# Reshaping a nanobody against a Knr4/Smi1-like protein

The target is a Knr4/Smi1-like domain-containing protein from an unclassified Chryseobacterium.

Target sequence: MKKVIFINKGLNNEDIKAVKCVDDKYMLLSYFVGQFRFLDDIQEVIDDLENVKNGLQTWGDIIYPLGNNWDIGYGNGSLDVENNVAYFLTGNKYNKSFKIPIQEFIDIMKDWKVFMT

Starting nanobody, numbered sequentially along the chain: QVQLQESGGGLVMTGGSLRLSCAVSGRVYSVPIMAWFRQAPGKEREFVSGMRLKPRETYSADSVKDRFTISRDKTKNTVYLQMNSLKPEDTAVYYCAALLKNYEEPTFEESEVDYWGQGTQVTVSS

All the structures and binding outcomes here are computed predictions, and none has been measured.

## CDR2 and the acidic helix

Round 1 tries P55T in the binder's CDR2. When it is introduced, the predicted complex is weaker than with the starting design. The proline rests against the target's Q35 and F36, whereas the threonine variant cannot be placed on the target reliably. Proline restricts the backbone as well as offering a nonpolar ring, so the loop may be losing both shape and contact. The starting design remains the incumbent, the best design so far.

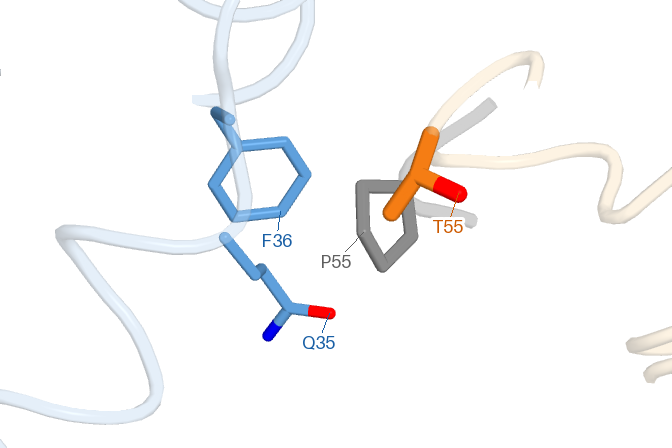
P55T beside the target's Q35 and F36, with the old side chain in gray, the new one in orange and target residues in blue. Here and below, any dashes link polar atoms that lie close in one sampled model; the text counts only contacts that most of the models share.

Round 2 combines V28A in CDR1, P55I and R56Y in CDR2, and N102Q in CDR3. The prediction is weakened binding, and the incumbent stays. In the incumbent, V28 touches the target's L66, P55 meets Q35 and F36, R56 forms salt bridges with D40 and D41, and N102 hydrogen-bonds to D71. The variant has no trustworthy bound structure, and the loss cannot be assigned to any single replacement.

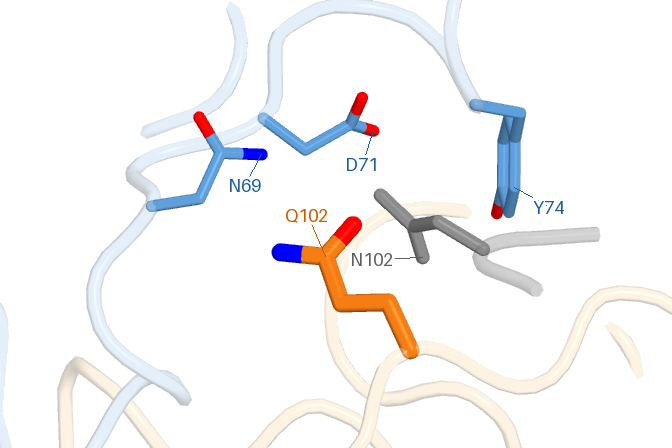
N102Q with the target's N69, D71 and Y74.

In round 3, R56H likely makes the nanobody a looser binder, as modelled, and is dropped. Histidine is shorter than arginine and mostly uncharged at neutral pH, making it a poorer partner for the target's D40 and D41. Lost charge pairing is a reasonable inference, although the variant's position on the target is uncertain.

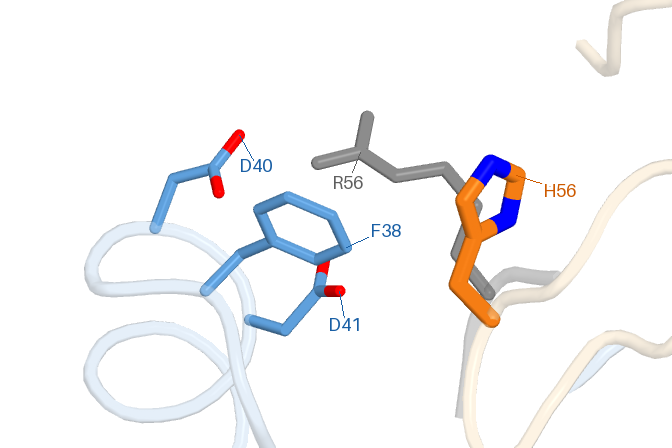
R56H laid onto the earlier design's pose, near the target's F38, D40 and D41.

## Along CDR1 and CDR2

Round 4 makes P32L in CDR1, and predicted affinity is preserved. Leucine lies against the target's N69 just as proline does, so the larger side chain finds no new partner. The incumbent keeps P32.

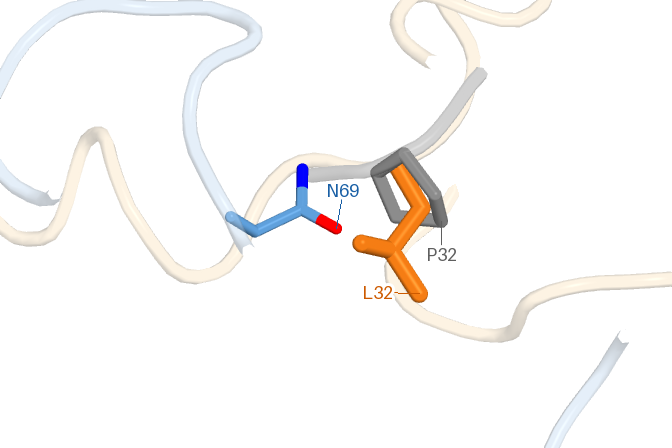
P32L next to the target's N69.

Round 5 tries K54M in CDR2. Predicted binding improves greatly, and this design becomes the incumbent. The lysine touches the target's F36, forms a salt bridge with D48 and hydrogen-bonds to N68. Methionine gives up those polar bonds and settles against F36, D41 and E44. A flexible, uncharged chain may fit beside the aromatic ring without the cost of stripping water from a charge.

The wider interface shifts too. The binder's V24 and S30 gain contact with the target's P65 and Y64, respectively, and V31 trades its contact with L66 for a backbone-to-backbone hydrogen bond with P65. In CDR2, L53 leaves the target's G67, and R56 loses its salt bridge to D40.

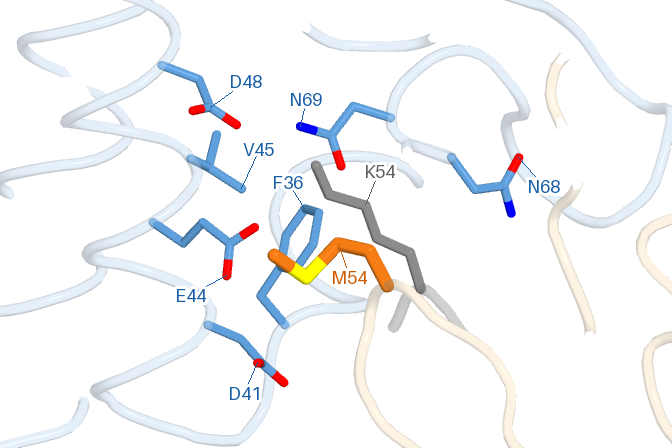
K54M among the target's F36, D41, E44, D48 and N68.

When round 6 introduces Y29E in CDR1, the modelled complex is tighter, and the replacement is carried forward. Tyrosine and glutamate both only graze the target's Y64 and P65, so the contacts do not explain the gain.

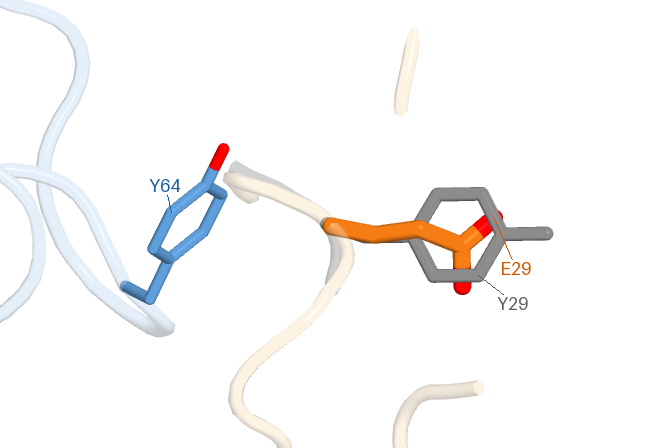
Y29E near the target's Y64.

Round 7 brings R27M in CDR1, R52Q and L53Y in CDR2, and E104D in CDR3. Binding is predicted to be far weaker than the incumbent's, and none is kept. L53 sits against the target's L66, a natural hydrophobic pairing, while the bulkier tyrosine meets N68 instead. Q52 keeps little of arginine's contact with the target's Y74, and contacts at positions 27 and 104 hardly change.

Nearby, the binder's M54 leaves the target's D41 and E44 and picks up Q35. A displaced CDR2 could explain the loss despite some new contacts elsewhere, but no replacement is isolated here.

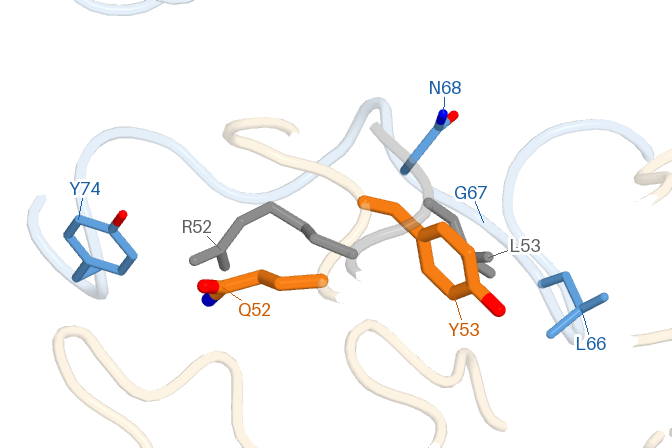
L53Y and R52Q with the target's L66, G67, N68 and Y74.

## Charged residues and the target's loop around L66

Round 8 combines V28S in CDR1, R56K in CDR2, and E105R and E112Q in CDR3. Together they are predicted to make a tighter binder, and all pass into the new incumbent. Lysine keeps arginine's salt bridges to the target's D41 and E44 and its backbone hydrogen bond to D41, losing only a bond to the backbone of D40.

Position 28 still just brushes the target's Y64, but its neighbor R27 now lies against that ring and hydrogen-bonds to the backbone of G60. Positions 105 and 112 have no lasting contact, although removing their negative charges might suit this acidic site. The credit belongs to the set.

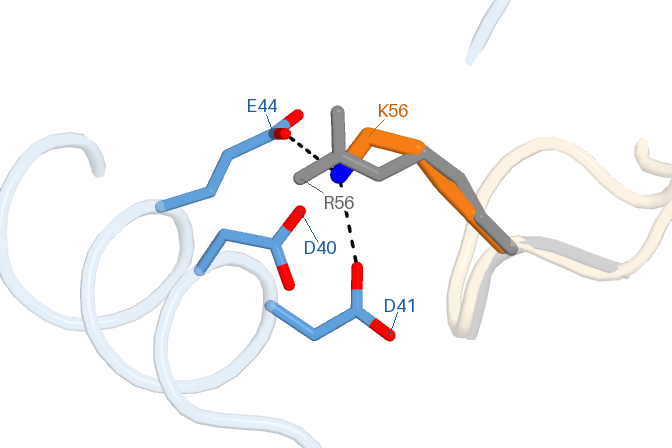
R56K facing the target's D40, D41 and E44.

Where round 9 makes G26L and P32N in CDR1, with N102D and Y103H in CDR3, computed affinity falls steeply, so the incumbent stands. N102 hydrogen-bonds to the target's N68 and D71, while aspartate retains only the contact with Y74. It lacks asparagine's hydrogen-bond donor and may be repelled by D71.

The binder's N32 gains a hydrogen bond to the target's N69, and positions 26 and 103 remain peripheral, but R27 loses its hold on G60, D61 and Y64. The damage could lie in either binder loop.

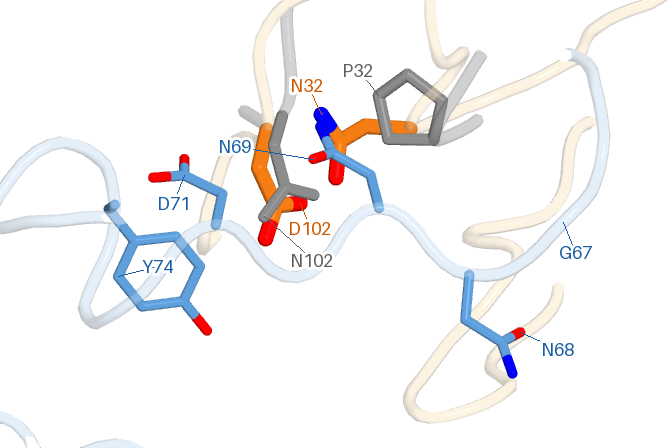
N102D and P32N with the target's N68, N69, D71 and Y74.

After V31I in round 10, predicted binding remains comparable. This CDR1 position keeps its backbone hydrogen bond to the target's P65, and isoleucine adds nonpolar contact with P65 and L66. The extra contact brings no clear benefit, so V31 stays.

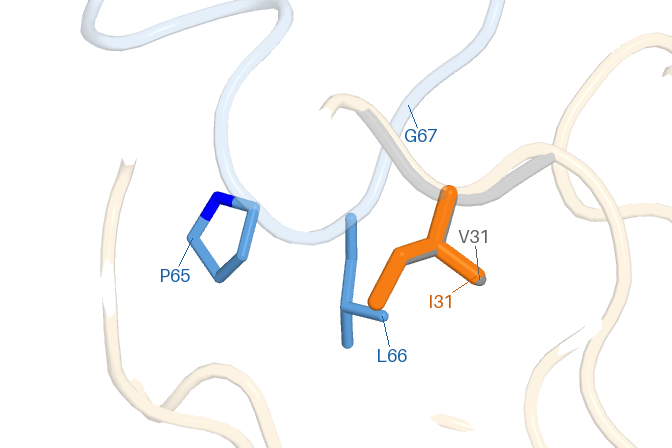
V31I beside the target's P65, L66 and G67.

## The CDR2 tip at F36 and D41

When K56Y is introduced in round 11, the predicted complex is much weaker, and lysine is retained. Tyrosine preserves the backbone hydrogen bond to the target's D41 but cannot form the salt bridges to D41 and E44. The binder's P32 and N102 also lose touch with the target's N68. Together with R56H, this suggests that position 56 needs a positive charge.

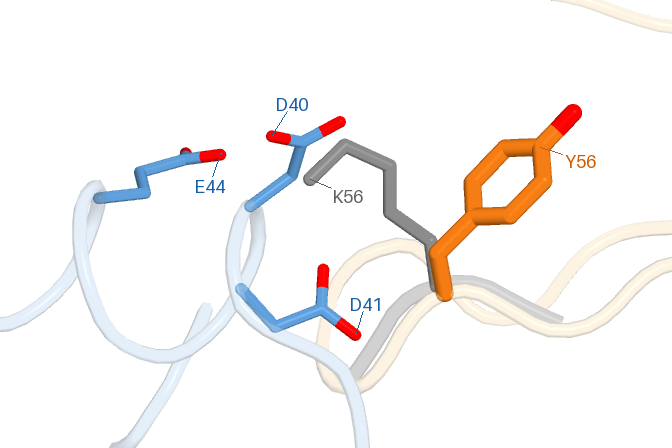
K56Y opposite the target's D40, D41 and E44.

Round 12 tests P55G, and the prediction is sharply weakened binding. Glycine has no side chain to lay against the target's Q35 and F36, and only skims D41. Contacts made by R27 and P32, over in CDR1, disappear as well. As with P55T, the proline's ring and stiffness may both be missed, and the incumbent keeps it.

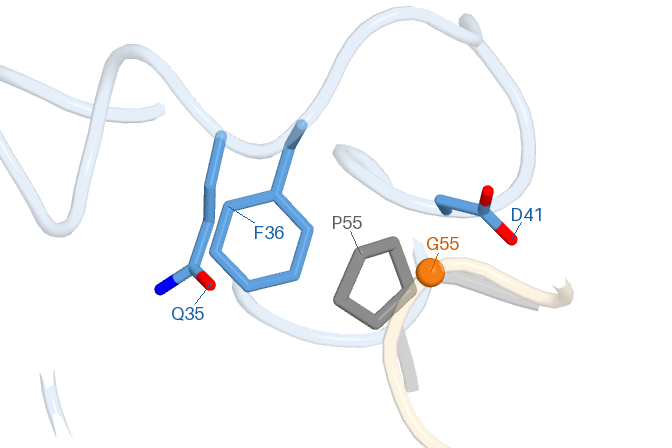
P55G with the target's Q35, F36 and D41.

## The target's stretch from G60 to Y74

Round 13 groups S28T, S30G and V31T in CDR1 with R52Q in CDR2. The set is expected to make a far looser binder and is discarded. S30 hydrogen-bonds to the target's W70 and to the backbone at I63 and G67, while nestling against Y64 and W70. Glycine sustains none of this.

The binder's T31 moves from the target's P65 to N68 and N69, and R27 loses its bonds to G60 and D61. Positions 28 and 52 have little contact to lose. The missing serine hydroxyl is a plausible cause, though S30G is not tested alone.

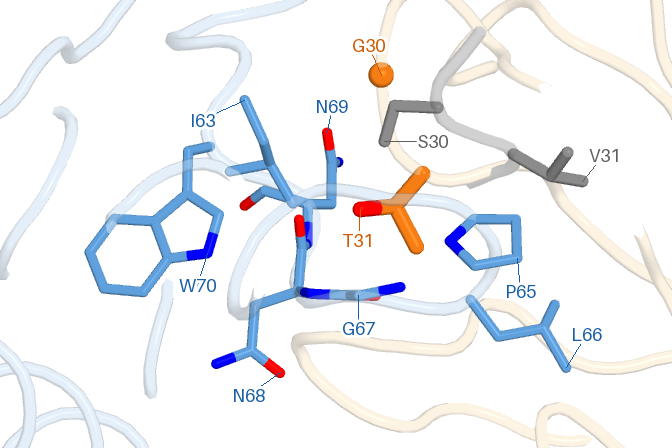
S30G and V31T along the target's I63, P65, G67, N68, N69 and W70.

Where round 14 makes R27W in CDR1, predicted affinity drops, and arginine stays. R27 forms a salt bridge with the target's D61, hydrogen-bonds to the backbone of G60 and lies along Y64. Tryptophan manages only a glancing contact with Y64, and the binder's S30 comes away from the target's W70. This spot appears to favor reach and positive charge over aromatic bulk.

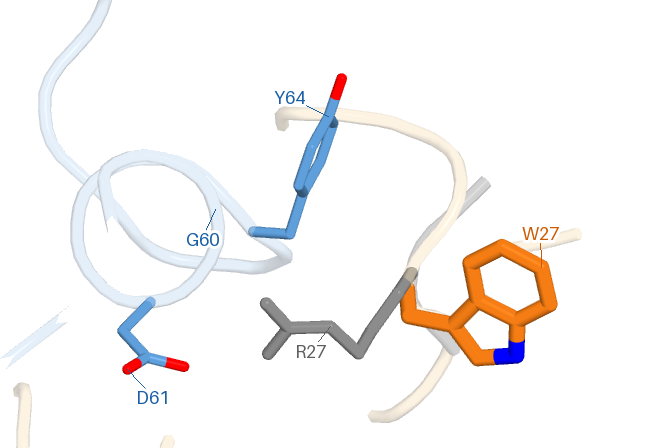
R27W near the target's G60, D61 and Y64.

Round 15 makes R52K, L53G and M54K in CDR2, plus N102T in CDR3. Modelled binding deteriorates greatly, leaving the incumbent in place. New hydrogen bonds do form: K52 to the target's Y74, G53 to N68, and K54 to the backbone of N68 and D71. T102 keeps a bond to D71 but not to N68.

Meanwhile, position 53 loses the target's L66, position 54 leaves D41 and E44, and P55 lifts off Q35 and F36. The polar gains apparently cannot repay the lost packing. This agrees with round 5, although restoring K54 is only part of the change.

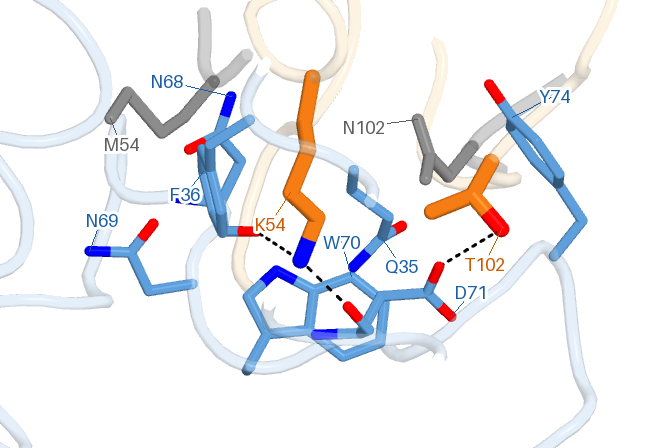
M54K and N102T with the target's Q35, F36, N68, W70, D71 and Y74.

When round 16 introduces S28T alone, the predicted complex is about as tight as before, and S28 stays. Both small polar residues sit at the fringe of the target's Y64, which suggests that the other replacements drive the loss in round 13.

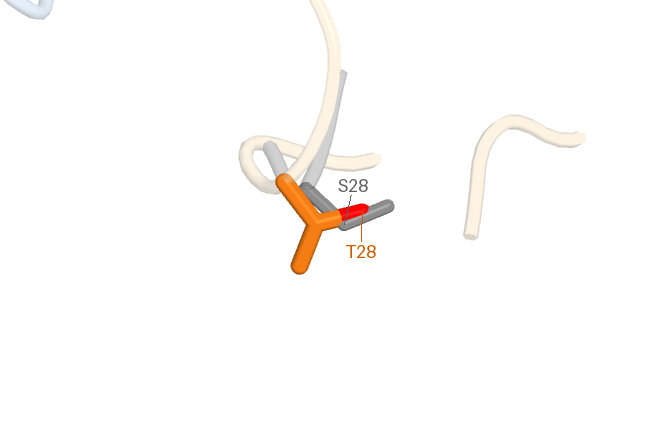
S28T, with no target residue close enough to be drawn.

Round 17 spans the CDRs with S28A, S30I, P55S and N102D. The prediction is far weaker binding, and the set is dropped. No dependable bound structure emerges, so only the old contacts offer clues. Isoleucine cannot reproduce S30's hydrogen bonds around the target's W70, serine lacks P55's ring against F36, and aspartate would bring a negative charge toward D71. Any of these could contribute.

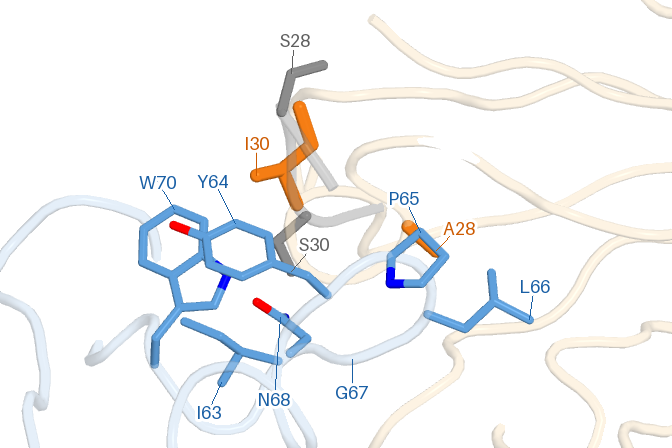
S30I and S28A laid onto the earlier design's pose, near the target's I63, Y64, G67 and W70.

In round 18, E104R in CDR3 likely leaves the modelled binder neither tighter nor looser, and E104 is retained. Either side chain leans on the target's Y74, so that contact seems indifferent to charge. The binder's K56 loses its salt bridge to the target's E44 without an evident net penalty.

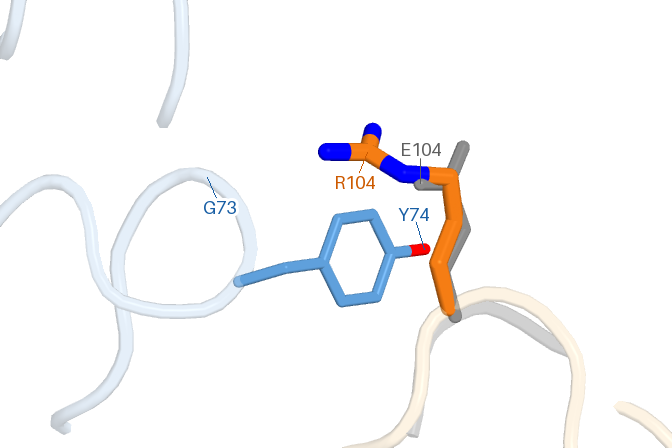
E104R beside the target's G73 and Y74.

## The whole interface

The best design is the incumbent from round 8, which carries V28S, Y29E, K54M, R56K, E105R and E112Q. It is predicted to bind far better than the starting nanobody, and its interface is modelled with confidence.

Final sequence: QVQLQESGGGLVMTGGSLRLSCAVSGRSESVPIMAWFRQAPGKEREFVSGMRLMPKETYSADSVKDRFTISRDKTKNTVYLQMNSLKPEDTAVYYCAALLKNYERPTFEESQVDYWGQGTQVTVSS

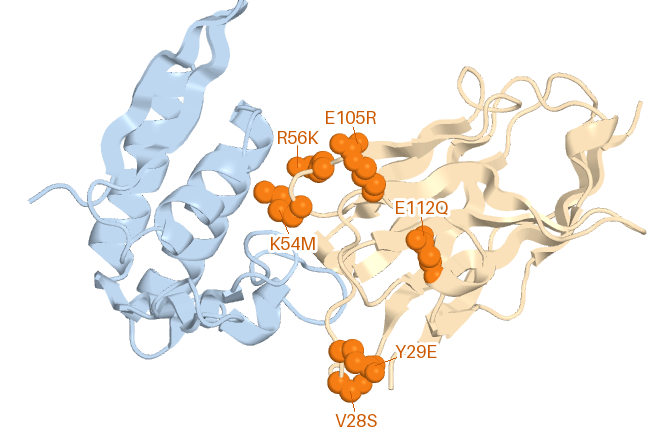
The final complex, with the target in pale blue, the binder in pale orange and side chains that differ from the start as orange spheres.

In CDR2, the predictions favor nonpolar packing followed by a positive charge. Methionine at 54, against the target's F36, D41 and E44, gives the largest predicted gain of any single replacement. Proline at 55 suits Q35 and F36, and lysine or arginine at 56 suits the acidic helix. Leucine at 53, against the target's L66, also looks worth keeping, though it is only changed in combinations.

In CDR1, they favor arginine at 27 for the target's D61 and Y64, and glutamate over tyrosine at 29 for reasons that remain unclear. Grouped replacements point more tentatively to serine at 30, bonding into the target's loop, and to asparagine at 102 in CDR3, bridging the target's N68 and D71. Binder positions 28, 31, 32 and 104 tolerate the single replacements tried.

The predictions argue against returning lysine to 54, removing the proline at 55, or trading the positive charges at 27 and 56 for aromatic rings. Less firmly, they also discourage giving up the hydroxyl at 30 or placing an acid at 102, next to the target's D71.